# Bacteriohaemerythrin and a nanobody, swap by swap

The target is bacteriohaemerythrin from Desulfobacula.

Target sequence: MLEKIDWKQDYKIGIEEIDFQHQYFTLLINKLIDDLVEPKDDYYNCRLLEELSQYASFHFISEENRMIRCNYPFIEDHKDLHRNLISQLNDQINYFKMAKSTIEDIISFLTEWFLHHTVEKDHEFGEYFKETNKNVK

Starting nanobody, the first template: QVQLQESGGGLVQAGGSLRLSCAASGSDVSKSIMTWYRQAPGKQREWVATMFRTGMINYASSVEGRFTLSRDNAKNTVYLQMNSLKPEDTAVYYCNLFENAKSYWGQGTQVTVSS

Computed backbone of the complex, before any changes:
């Protein structure tokens, strides 16, 4: 079944603002998992999914802004990954409204996406950010 | 020990098709996140497509509509069907398996698209 995300120090990328946003992202996902244990009506569930979608969009802009400031060479790949997630999340929310998908499937997808993206792609940016700051000395 | 073997690369004319395979051992593709990357000469590695354990798939915008990622759990293999190939698709294609916060890489297979 679904397991809550246990936030770990290893998930930090070394950019305080982004690390707080990643941690809050796990809080939002875990709230949706709690809702599966004590289900609310479909309207409330849609509101939570929409909140998560809006937060993801905000968070992605924050990451991309940092990448712009650092001249991160792989920013276009990152933007592509972000656009892909938002598009799929919105599609899944619409399918949920039409009873063509379940909130469990959406949470499972988001959990896997978030952990993979943070551990692989955002960590790569964090390493670049550290090296760029050393060179600014 | 997780091992990945890519195959199916080769030379093809623009507009043609190829199907890449990534066979895994030491781990189960159905319980892992499977990703294709590619790297052209003198360029950095580029993300192509990811399949999550749920079966949801993300594609890079440069390949969406042309490439299709699929999985055969019985053969423990993922496939990348590449249609309408363009010269800019020329690269070494790498399979990646992500499980338990660890990445495993294959050795890659060369795809060359001639004009």
């Amino acid at each position: 079944m679904l397991e809550k995300i246990d936030w770990k120090q290893d998930y930090k990328i070394g950019i305080e603002e982004i690390d707080f946003q990643h941690q809050y992202f796990t809080l939002l996902i875990n709230k949706l998992i709690d809702d599966l244990v004590e289900p609310k009506d479909d309207y409330y569930n849609c509101r939570l999914l929409e909140e998560l979608s809006q937060y993801a969009s905000f968070h992605f802009i924050s990451e991309e802004n940092r990448m712009i400031r650092c001249n991160y060479p792989f920013i276009e790949d990152h933007k592509d990954l972000h656009r892909n997630l938002i598009s799929q999340l919105n599609d899944q929310i619409n399918y949920f409204k039409m009873a063509k998908s379940t909130i469990e499937d959406i949470i499972s997808f988001l959990t896997e996406w978030f952990l993979h993206h943070t551990v692989e792609k955002d960590h790569e940016f964090g390493e670049y950010f550290k090296e760029t700051n050393k060179n600014v000395k | 020990q997780v091992q990945l073997q890519e195959s199916g690369g080769g030379l093809v004319q623009a507009g043609g098709s190829l199907r890449l395979s990534c066979a895994a051992s030491g781990s189960d593709v159905s319980k892992s996140i499977m990703t294709w990357y590619r790297q052209a000469p003198g360029k950095q590695r580029e993300w192509v497509a990811t399949m999550f354990r749920t079966g949801m798939i993300n594609y890079a915008s440069s390949v969406e509509g042309r490439f299709t990622l699929s999985r055969d759990n019985a053969k423990n293999t993922v496939y990348l069907q590449m249609n309408s190939l363009k010269p800019e698709d020329t690269a070494v294609y790498y399979c990646n398996l992500f499980e338990n916060a660890k990445s495993y890489w294959g050795q890659g297979t060369q795809v060359t698209v001639s004009s």

Every structure and ranking here is computed; nobody has measured whether any of these designs binds.

## T54V

What happens when Thr54, in the binder's second binding loop (CDR2), becomes valine? The two side chains are similar in size, but valine has no hydroxyl. Numbering simply counts along each chain.

Prediction: The variant ranks better than the template, so Val54 is carried forward. Thr54 sits against the target's Ser108, whereas Val54 rests against the target's Phe109. A plausible reason is that an apolar side chain makes a better neighbor for an aromatic ring than a polar one does.

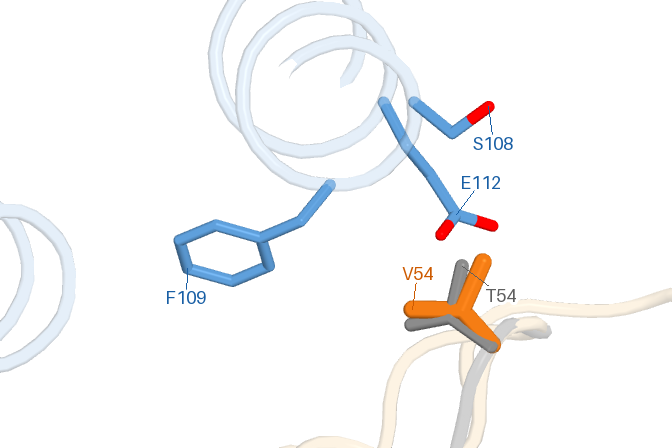
Close-up of T54V with target residues Ser108, Phe109 and Glu112; the old side chain is gray, the new one orange and the target's residues blue. Throughout, dashed lines are the polar contacts of just the one model drawn; the description keeps to bonds found in a majority of the models.

## F98P

Phe98 lies in the third binding loop, CDR3. What if its aromatic ring gives way to the small, rigid ring of proline?

Prediction: This swap scores far below the template, which keeps Phe98. In the template, Phe98 lies against His116, Val119 and Glu120 of the target. With Pro98, the model offers no placement that can be trusted, so no new contacts can be read. Loss of the large aromatic surface probably contributes.

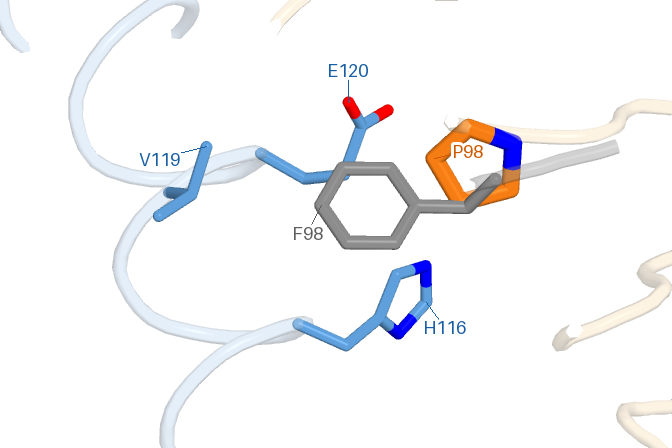
Close-up of F98P, with the variant laid onto the earlier design's pose, near target residues His116, Val119 and Glu120.

## V54N

Position 54 again: how does the template's valine compare with asparagine, which is polar?

Prediction: The variant underperforms in silico, and Val54 stays. Where Val54 rests against the target's Phe109, Asn54 only grazes Asp105, Phe109 and Glu112. Nearby, the binder's Asn58 also loses its contact with the target's Asn84. Asparagine's polar group is probably a poorer match for Phe109 than valine is, in line with the result for threonine.

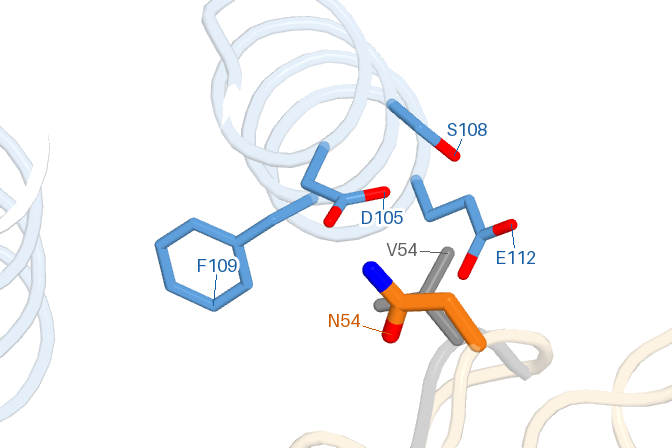
Close-up of V54N with target residues Asp105, Ser108, Phe109 and Glu112.

## R53Y with Y59F

Two CDR2 swaps arrive together. Arg53 trades its positive charge for an aromatic ring, and Tyr59 loses its hydroxyl. How does the pair fare?

Prediction: The pair is computed to be strongly unfavorable, and the template is unchanged. Arg53 forms a salt bridge with the target's Glu112 and also a hydrogen bond to it through its own backbone. Tyr59 uses its backbone to hydrogen-bond the target's Asn84. Neither new residue has a dependable modelled contact. Losing the charge pairing with Glu112 may hurt, but the two swaps cannot be judged separately.

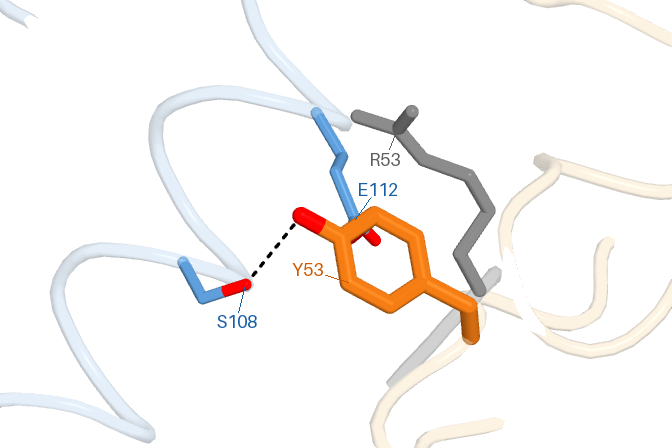
Close-up of R53Y with target residues Ser108 and Glu112.

## Y59V with F98A

Here Tyr59 in CDR2 becomes valine while Phe98 in CDR3 becomes alanine. What do two smaller side chains do?

Prediction: Far worse than the template is where this variant ranks, and neither swap is kept. The template's Phe98 covers His116, Val119 and Glu120 on the target, and alanine has too little surface to replace it. That is a likely factor, but Tyr59 changes too, so the blame cannot be assigned. The predicted complex is too uncertain to show new contacts.

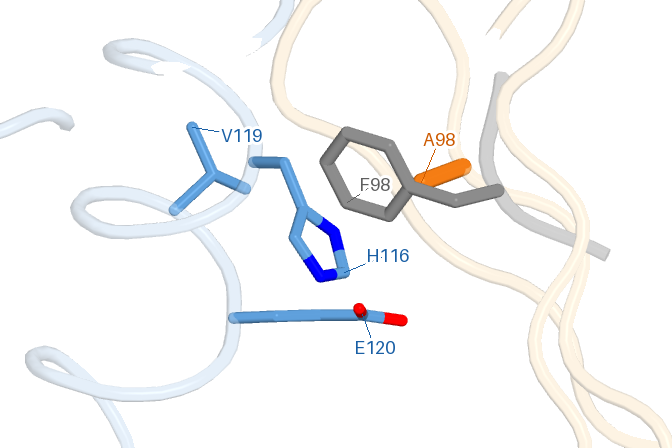
Close-up of F98A with target residues His116, Val119 and Glu120.

## F52K

Phe52 is another aromatic residue of CDR2. Can a long, positively charged lysine stand in for it?

Prediction: Lysine scores far below phenylalanine here, so Phe52 remains. In the template, Phe52 nestles among the target's Phe109, Glu112 and Trp113. The model finds no reliable position for Lys52. Glu112 could in principle attract the new charge, but the two aromatic neighbors probably suit a ring better.

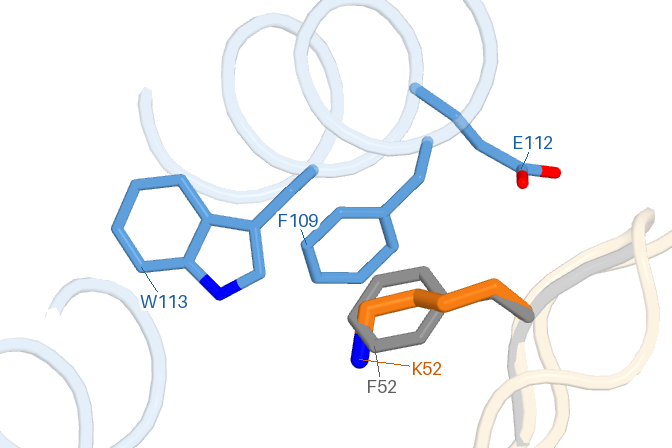
Close-up of F52K, with the variant laid onto the earlier design's pose, near target residues Phe109, Glu112 and Trp113.

## S103R

Ser103 sits in CDR3 and is small and polar. What does a long, positively charged arginine do in its place?

Prediction: The variant is computed to be highly unfavorable, and Ser103 stays. Serine hydrogen-bonds the target's Glu120, while Arg103 has no dependable modelled contact. Charge alone would suggest a good match with glutamate, so the added bulk is the likelier problem, though the contacts do not settle it.

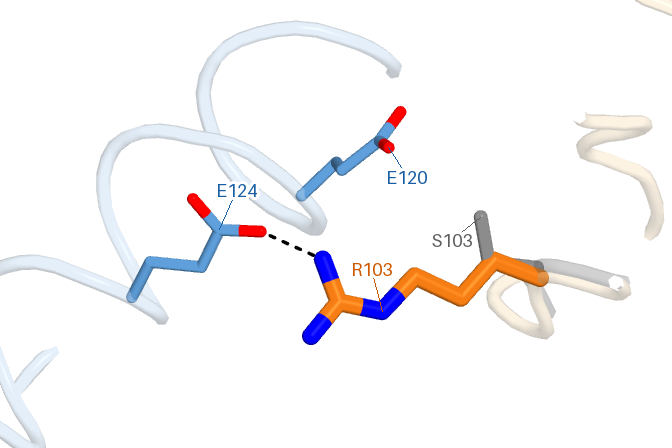
Close-up of S103R with target residues Glu120 and Glu124.

## I33V

Ile33 belongs to the first binding loop, CDR1. What follows from trimming it to valine, which is slightly smaller but equally apolar?

Prediction: The trimmed variant outperforms the template in silico, and Val33 is carried forward. Ile33 touches Glu112 and His116 of the target; Val33 keeps only Glu112. The binder's Thr35 now meets His116 instead, while Val54 loses Phe109 and Phe98 loses Glu120. The smaller side chain may let its neighbors settle differently, but this mixed exchange of contacts does not fully explain the gain.

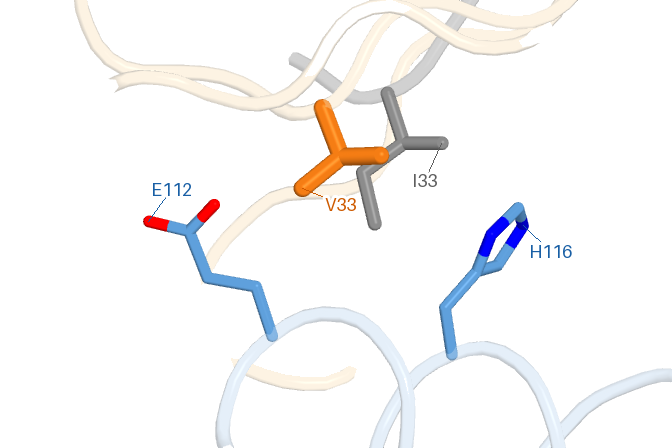
Close-up of I33V with target residues Glu112 and His116.

## T35H

Thr35 is also in CDR1. Would histidine, larger and ring-shaped, do as well there?

Prediction: It ranks far worse, and the template keeps Thr35. Threonine rests against the target's His116; His35 comes without a placement worth reading. The extra size is a reasonable suspect at a position where a small side chain already makes contact.

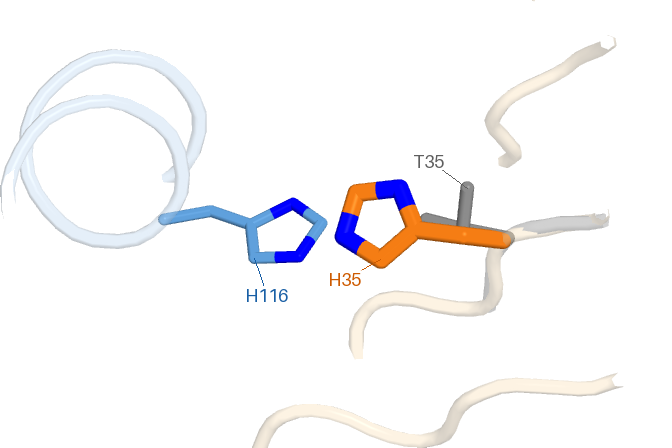
Close-up of T35H, with the variant laid onto the earlier design's pose, near target residue His116.

## T35H with N58V

Now the same histidine comes with a second swap, Asn58 to valine in CDR2. Does the combination behave differently?

Prediction: This variant, too, scores far below the template, and nothing is carried forward. His35 does touch the target's His116, and the binder's Tyr37 gains a hydrogen bond to that residue. Against this, Asn58 had touched Asn84 and hydrogen-bonded Gln88, while Val58 merely rests against Gln88. Ile57 also loses its backbone bond to Gln88, and Ser61 its hydrogen bonds to Asp80. Valine cannot hydrogen-bond through its side chain, which may add to the trouble, but its own share is unknown.

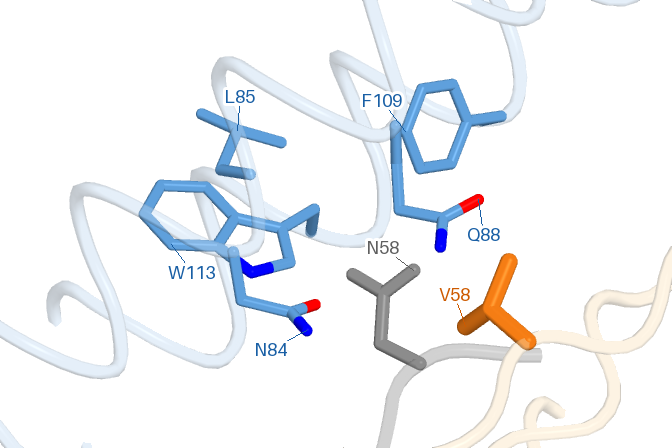
Close-up of N58V with target residues Asn84, Leu85, Gln88, Phe109 and Trp113.

## F98L

Back in CDR3, is leucine, apolar but not aromatic, enough at position 98?

Prediction: Leucine underperforms by a wide margin in silico, and Phe98 stays. In the current template, Phe98 lies against the target's Leu115, His116 and Val119. No trustworthy contacts emerge for Leu98. Being apolar is apparently not sufficient; the flat aromatic ring seems to matter.

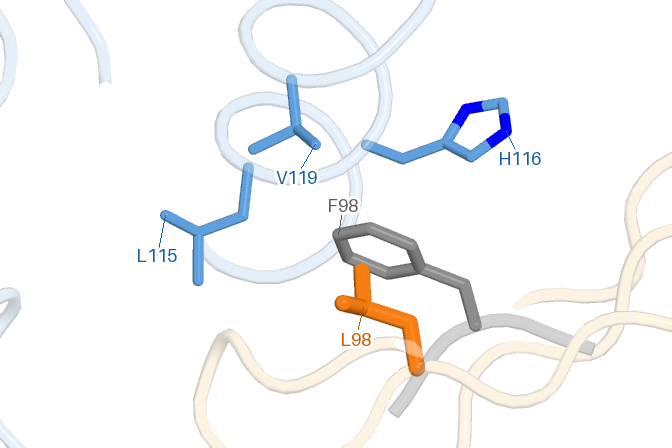
Close-up of F98L with target residues Leu115, His116 and Val119.

## Y59L with F98I

This pair puts leucine at position 59 and isoleucine at position 98. Can two branched apolar residues replace two aromatic ones?

Prediction: The double variant ranks far worse, leaving the template as it was. Tyr59's backbone bond to the target's Asn84 and Phe98's contacts with Leu115, His116 and Val119 have no reliable counterparts in the new model. Losing the ring at 98 fits the leucine result, but the change at 59 may contribute as well.

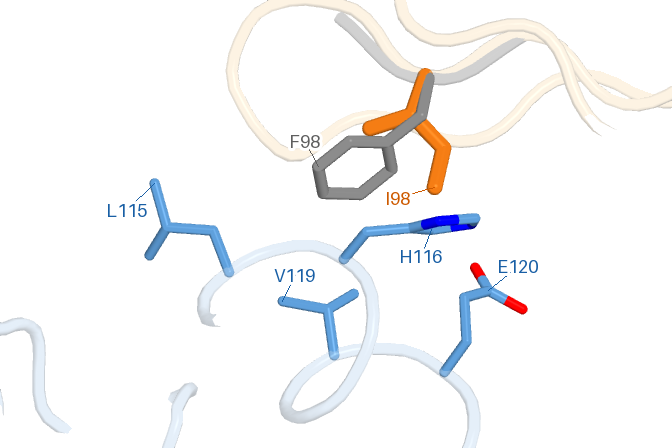
Close-up of F98I, with the variant laid onto the earlier design's pose, near target residues Leu115, His116, Val119 and Glu120.

## M56I with N58S

Two CDR2 swaps again: flexible Met56 becomes the stiffer isoleucine, and Asn58 becomes the smaller serine. What does the pair do?

Prediction: Together they are computed to be favorable, and both enter the template. Met56 touches Gln92, Asp105 and Phe109 of the target; Ile56 touches Gln88, Gln92 and Phe109. Ser58 hydrogen-bonds both Asn84 and Gln88, whereas Asn58 bonds only Gln88 and rests against Asn84. Ser61 loses its backbone bond to Asp80. A small polar side chain appears to suit Asn84 and Gln88, but neither swap can claim the gain alone.

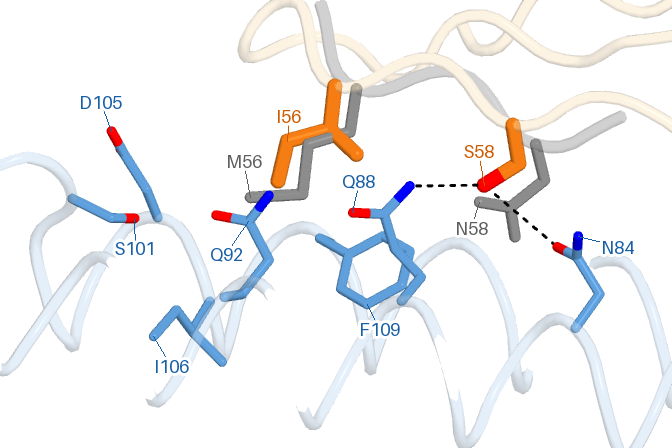
Close-up of M56I and N58S with target residues Asn84, Gln88, Gln92, Ser101, Asp105, Ile106 and Phe109.

## F52A with F98W

One aromatic residue shrinks to alanine at 52, while another grows to tryptophan at 98. Does the exchange balance out?

Prediction: The variant scores far below the template, and both phenylalanines stay. Phe52 had covered Phe109, Glu112 and Trp113 on the target, a surface alanine is too small to fill. That probably costs something, but with Trp98 present and no dependable modelled contacts, the two effects cannot be separated.

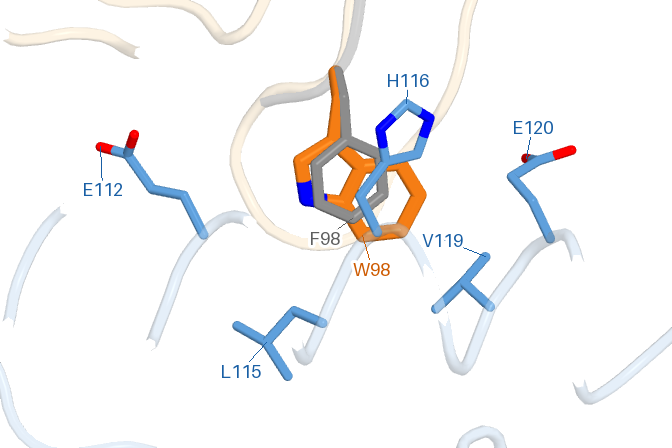
Close-up of F98W, with the variant laid onto the earlier design's pose, near target residues Glu112, Leu115, His116, Val119 and Glu120.

## R53S

Arg53 faces a glutamate on the target. What if short, uncharged serine takes its place?

Prediction: Serine ranks better than arginine, and Ser53 is carried forward. The salt bridge to Glu112 disappears, but the backbone hydrogen bond remains and the side chain adds a hydrogen bond to the same glutamate. A compact polar group may be sufficient here, though the contacts alone do not show why it should outrank a charged pairing.

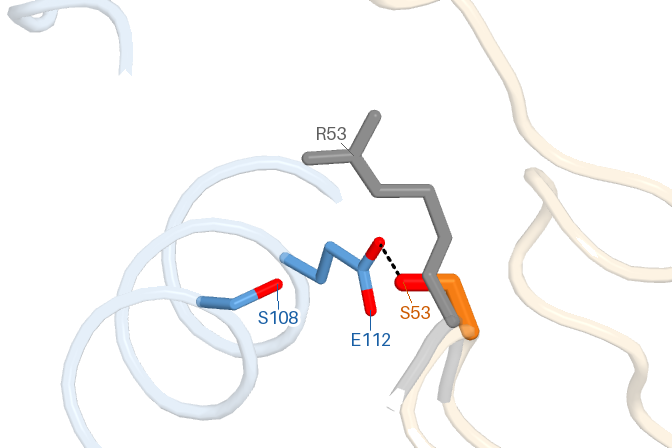
Close-up of R53S with target residues Ser108 and Glu112.

## F52Y

Tyrosine is phenylalanine with a hydroxyl added. Does that matter at position 52?

Prediction: The variant scores level with the template, which therefore keeps Phe52. Both residues touch the target's Phe109, Glu112 and Trp113. Keeping the aromatic ring probably accounts for the tie; the hydroxyl forms no new listed bond.

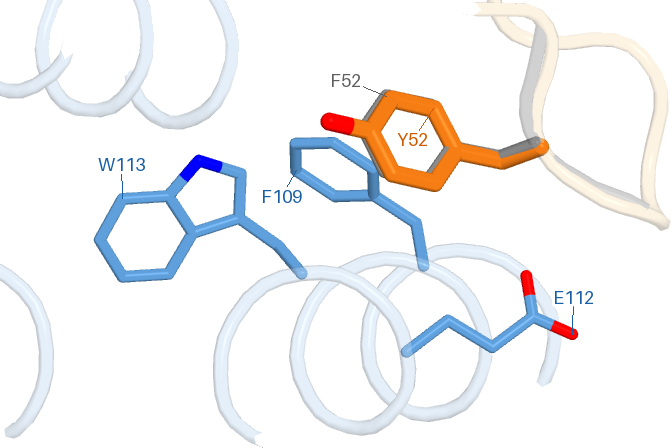
Close-up of F52Y with target residues Phe109, Glu112 and Trp113.

## F98W

Tryptophan returns at position 98, this time alone. Is a larger aromatic residue an acceptable substitute for phenylalanine?

Prediction: It ranks worse, though not drastically so, and Phe98 stays. Trp98 still touches Leu115 and His116, and it gains both contact and a hydrogen bond with Glu120, but it gives up Val119. The larger ring system probably fits this patch less well, and the added bond does not make up for it.

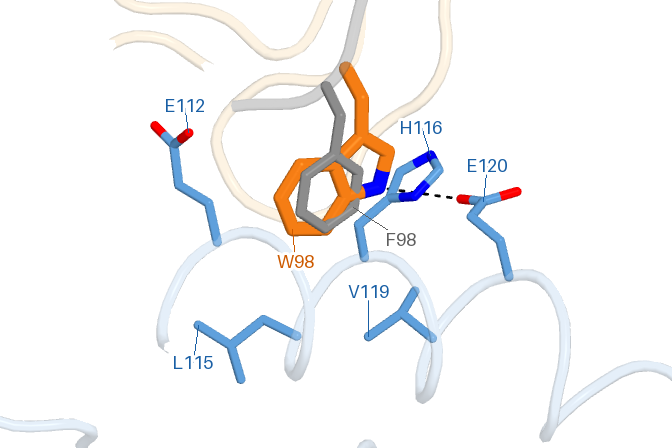
Close-up of F98W with target residues Glu112, Leu115, His116, Val119 and Glu120.

## The final template

The best design overall carries I33V, R53S, T54V, M56I and N58S. It ranks far better than the starting nanobody, and its predicted interface is confident.

Final sequence: QVQLQESGGGLVQAGGSLRLSCAASGSDVSKSVMTWYRQAPGKQREWVATMFSVGIISYASSVEGRFTLSRDNAKNTVYLQMNSLKPEDTAVYYCNLFENAKSYWGQGTQVTVSS

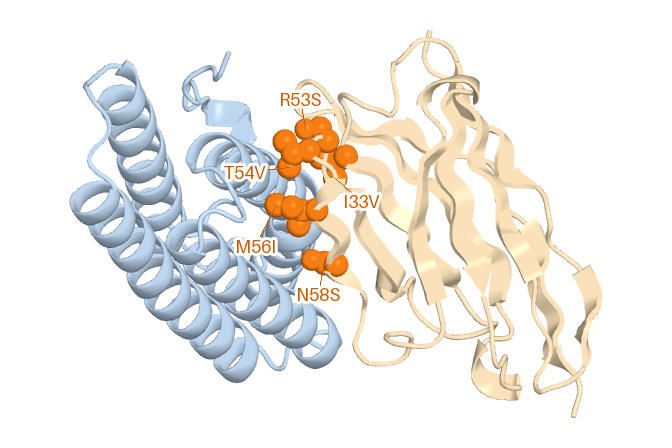
The whole final complex, with the target in pale blue, the binder in pale orange and the side chains that differ from the start as orange spheres.

## What this target wants from a binder

The predictions favor two aromatic anchors. At 98, phenylalanine suits the patch of Leu115, His116 and Val119; proline, leucine and tryptophan all rank lower on their own, tryptophan least severely. At 52, phenylalanine or tyrosine suits Phe109, Glu112 and Trp113, while lysine should be avoided.

Around these anchors, compact side chains do well. Serine at 53 outranks arginine opposite Glu112, and Ser103 is best left alone beside Glu120. Threonine at 35 is preferred to histidine, and valine at 33 to isoleucine. Valine at 54 outranks both threonine and asparagine, although in the final model it sits beside Asp105, so contact with Phe109 cannot be the whole story.

Isoleucine at 56 and serine at 58 are favored as a pair, with Ser58 bonding Asn84 and Gln88; their separate contributions are unknown. Tyr59 is worth keeping for now: its listed bond to Asn84 comes from the backbone, and its side chain was never changed alone. Gln44, Trp47 and Ala101 also touch the target, at Phe74, at Leu81 and Asn84, and at Tyr11 respectively, but they remain untested.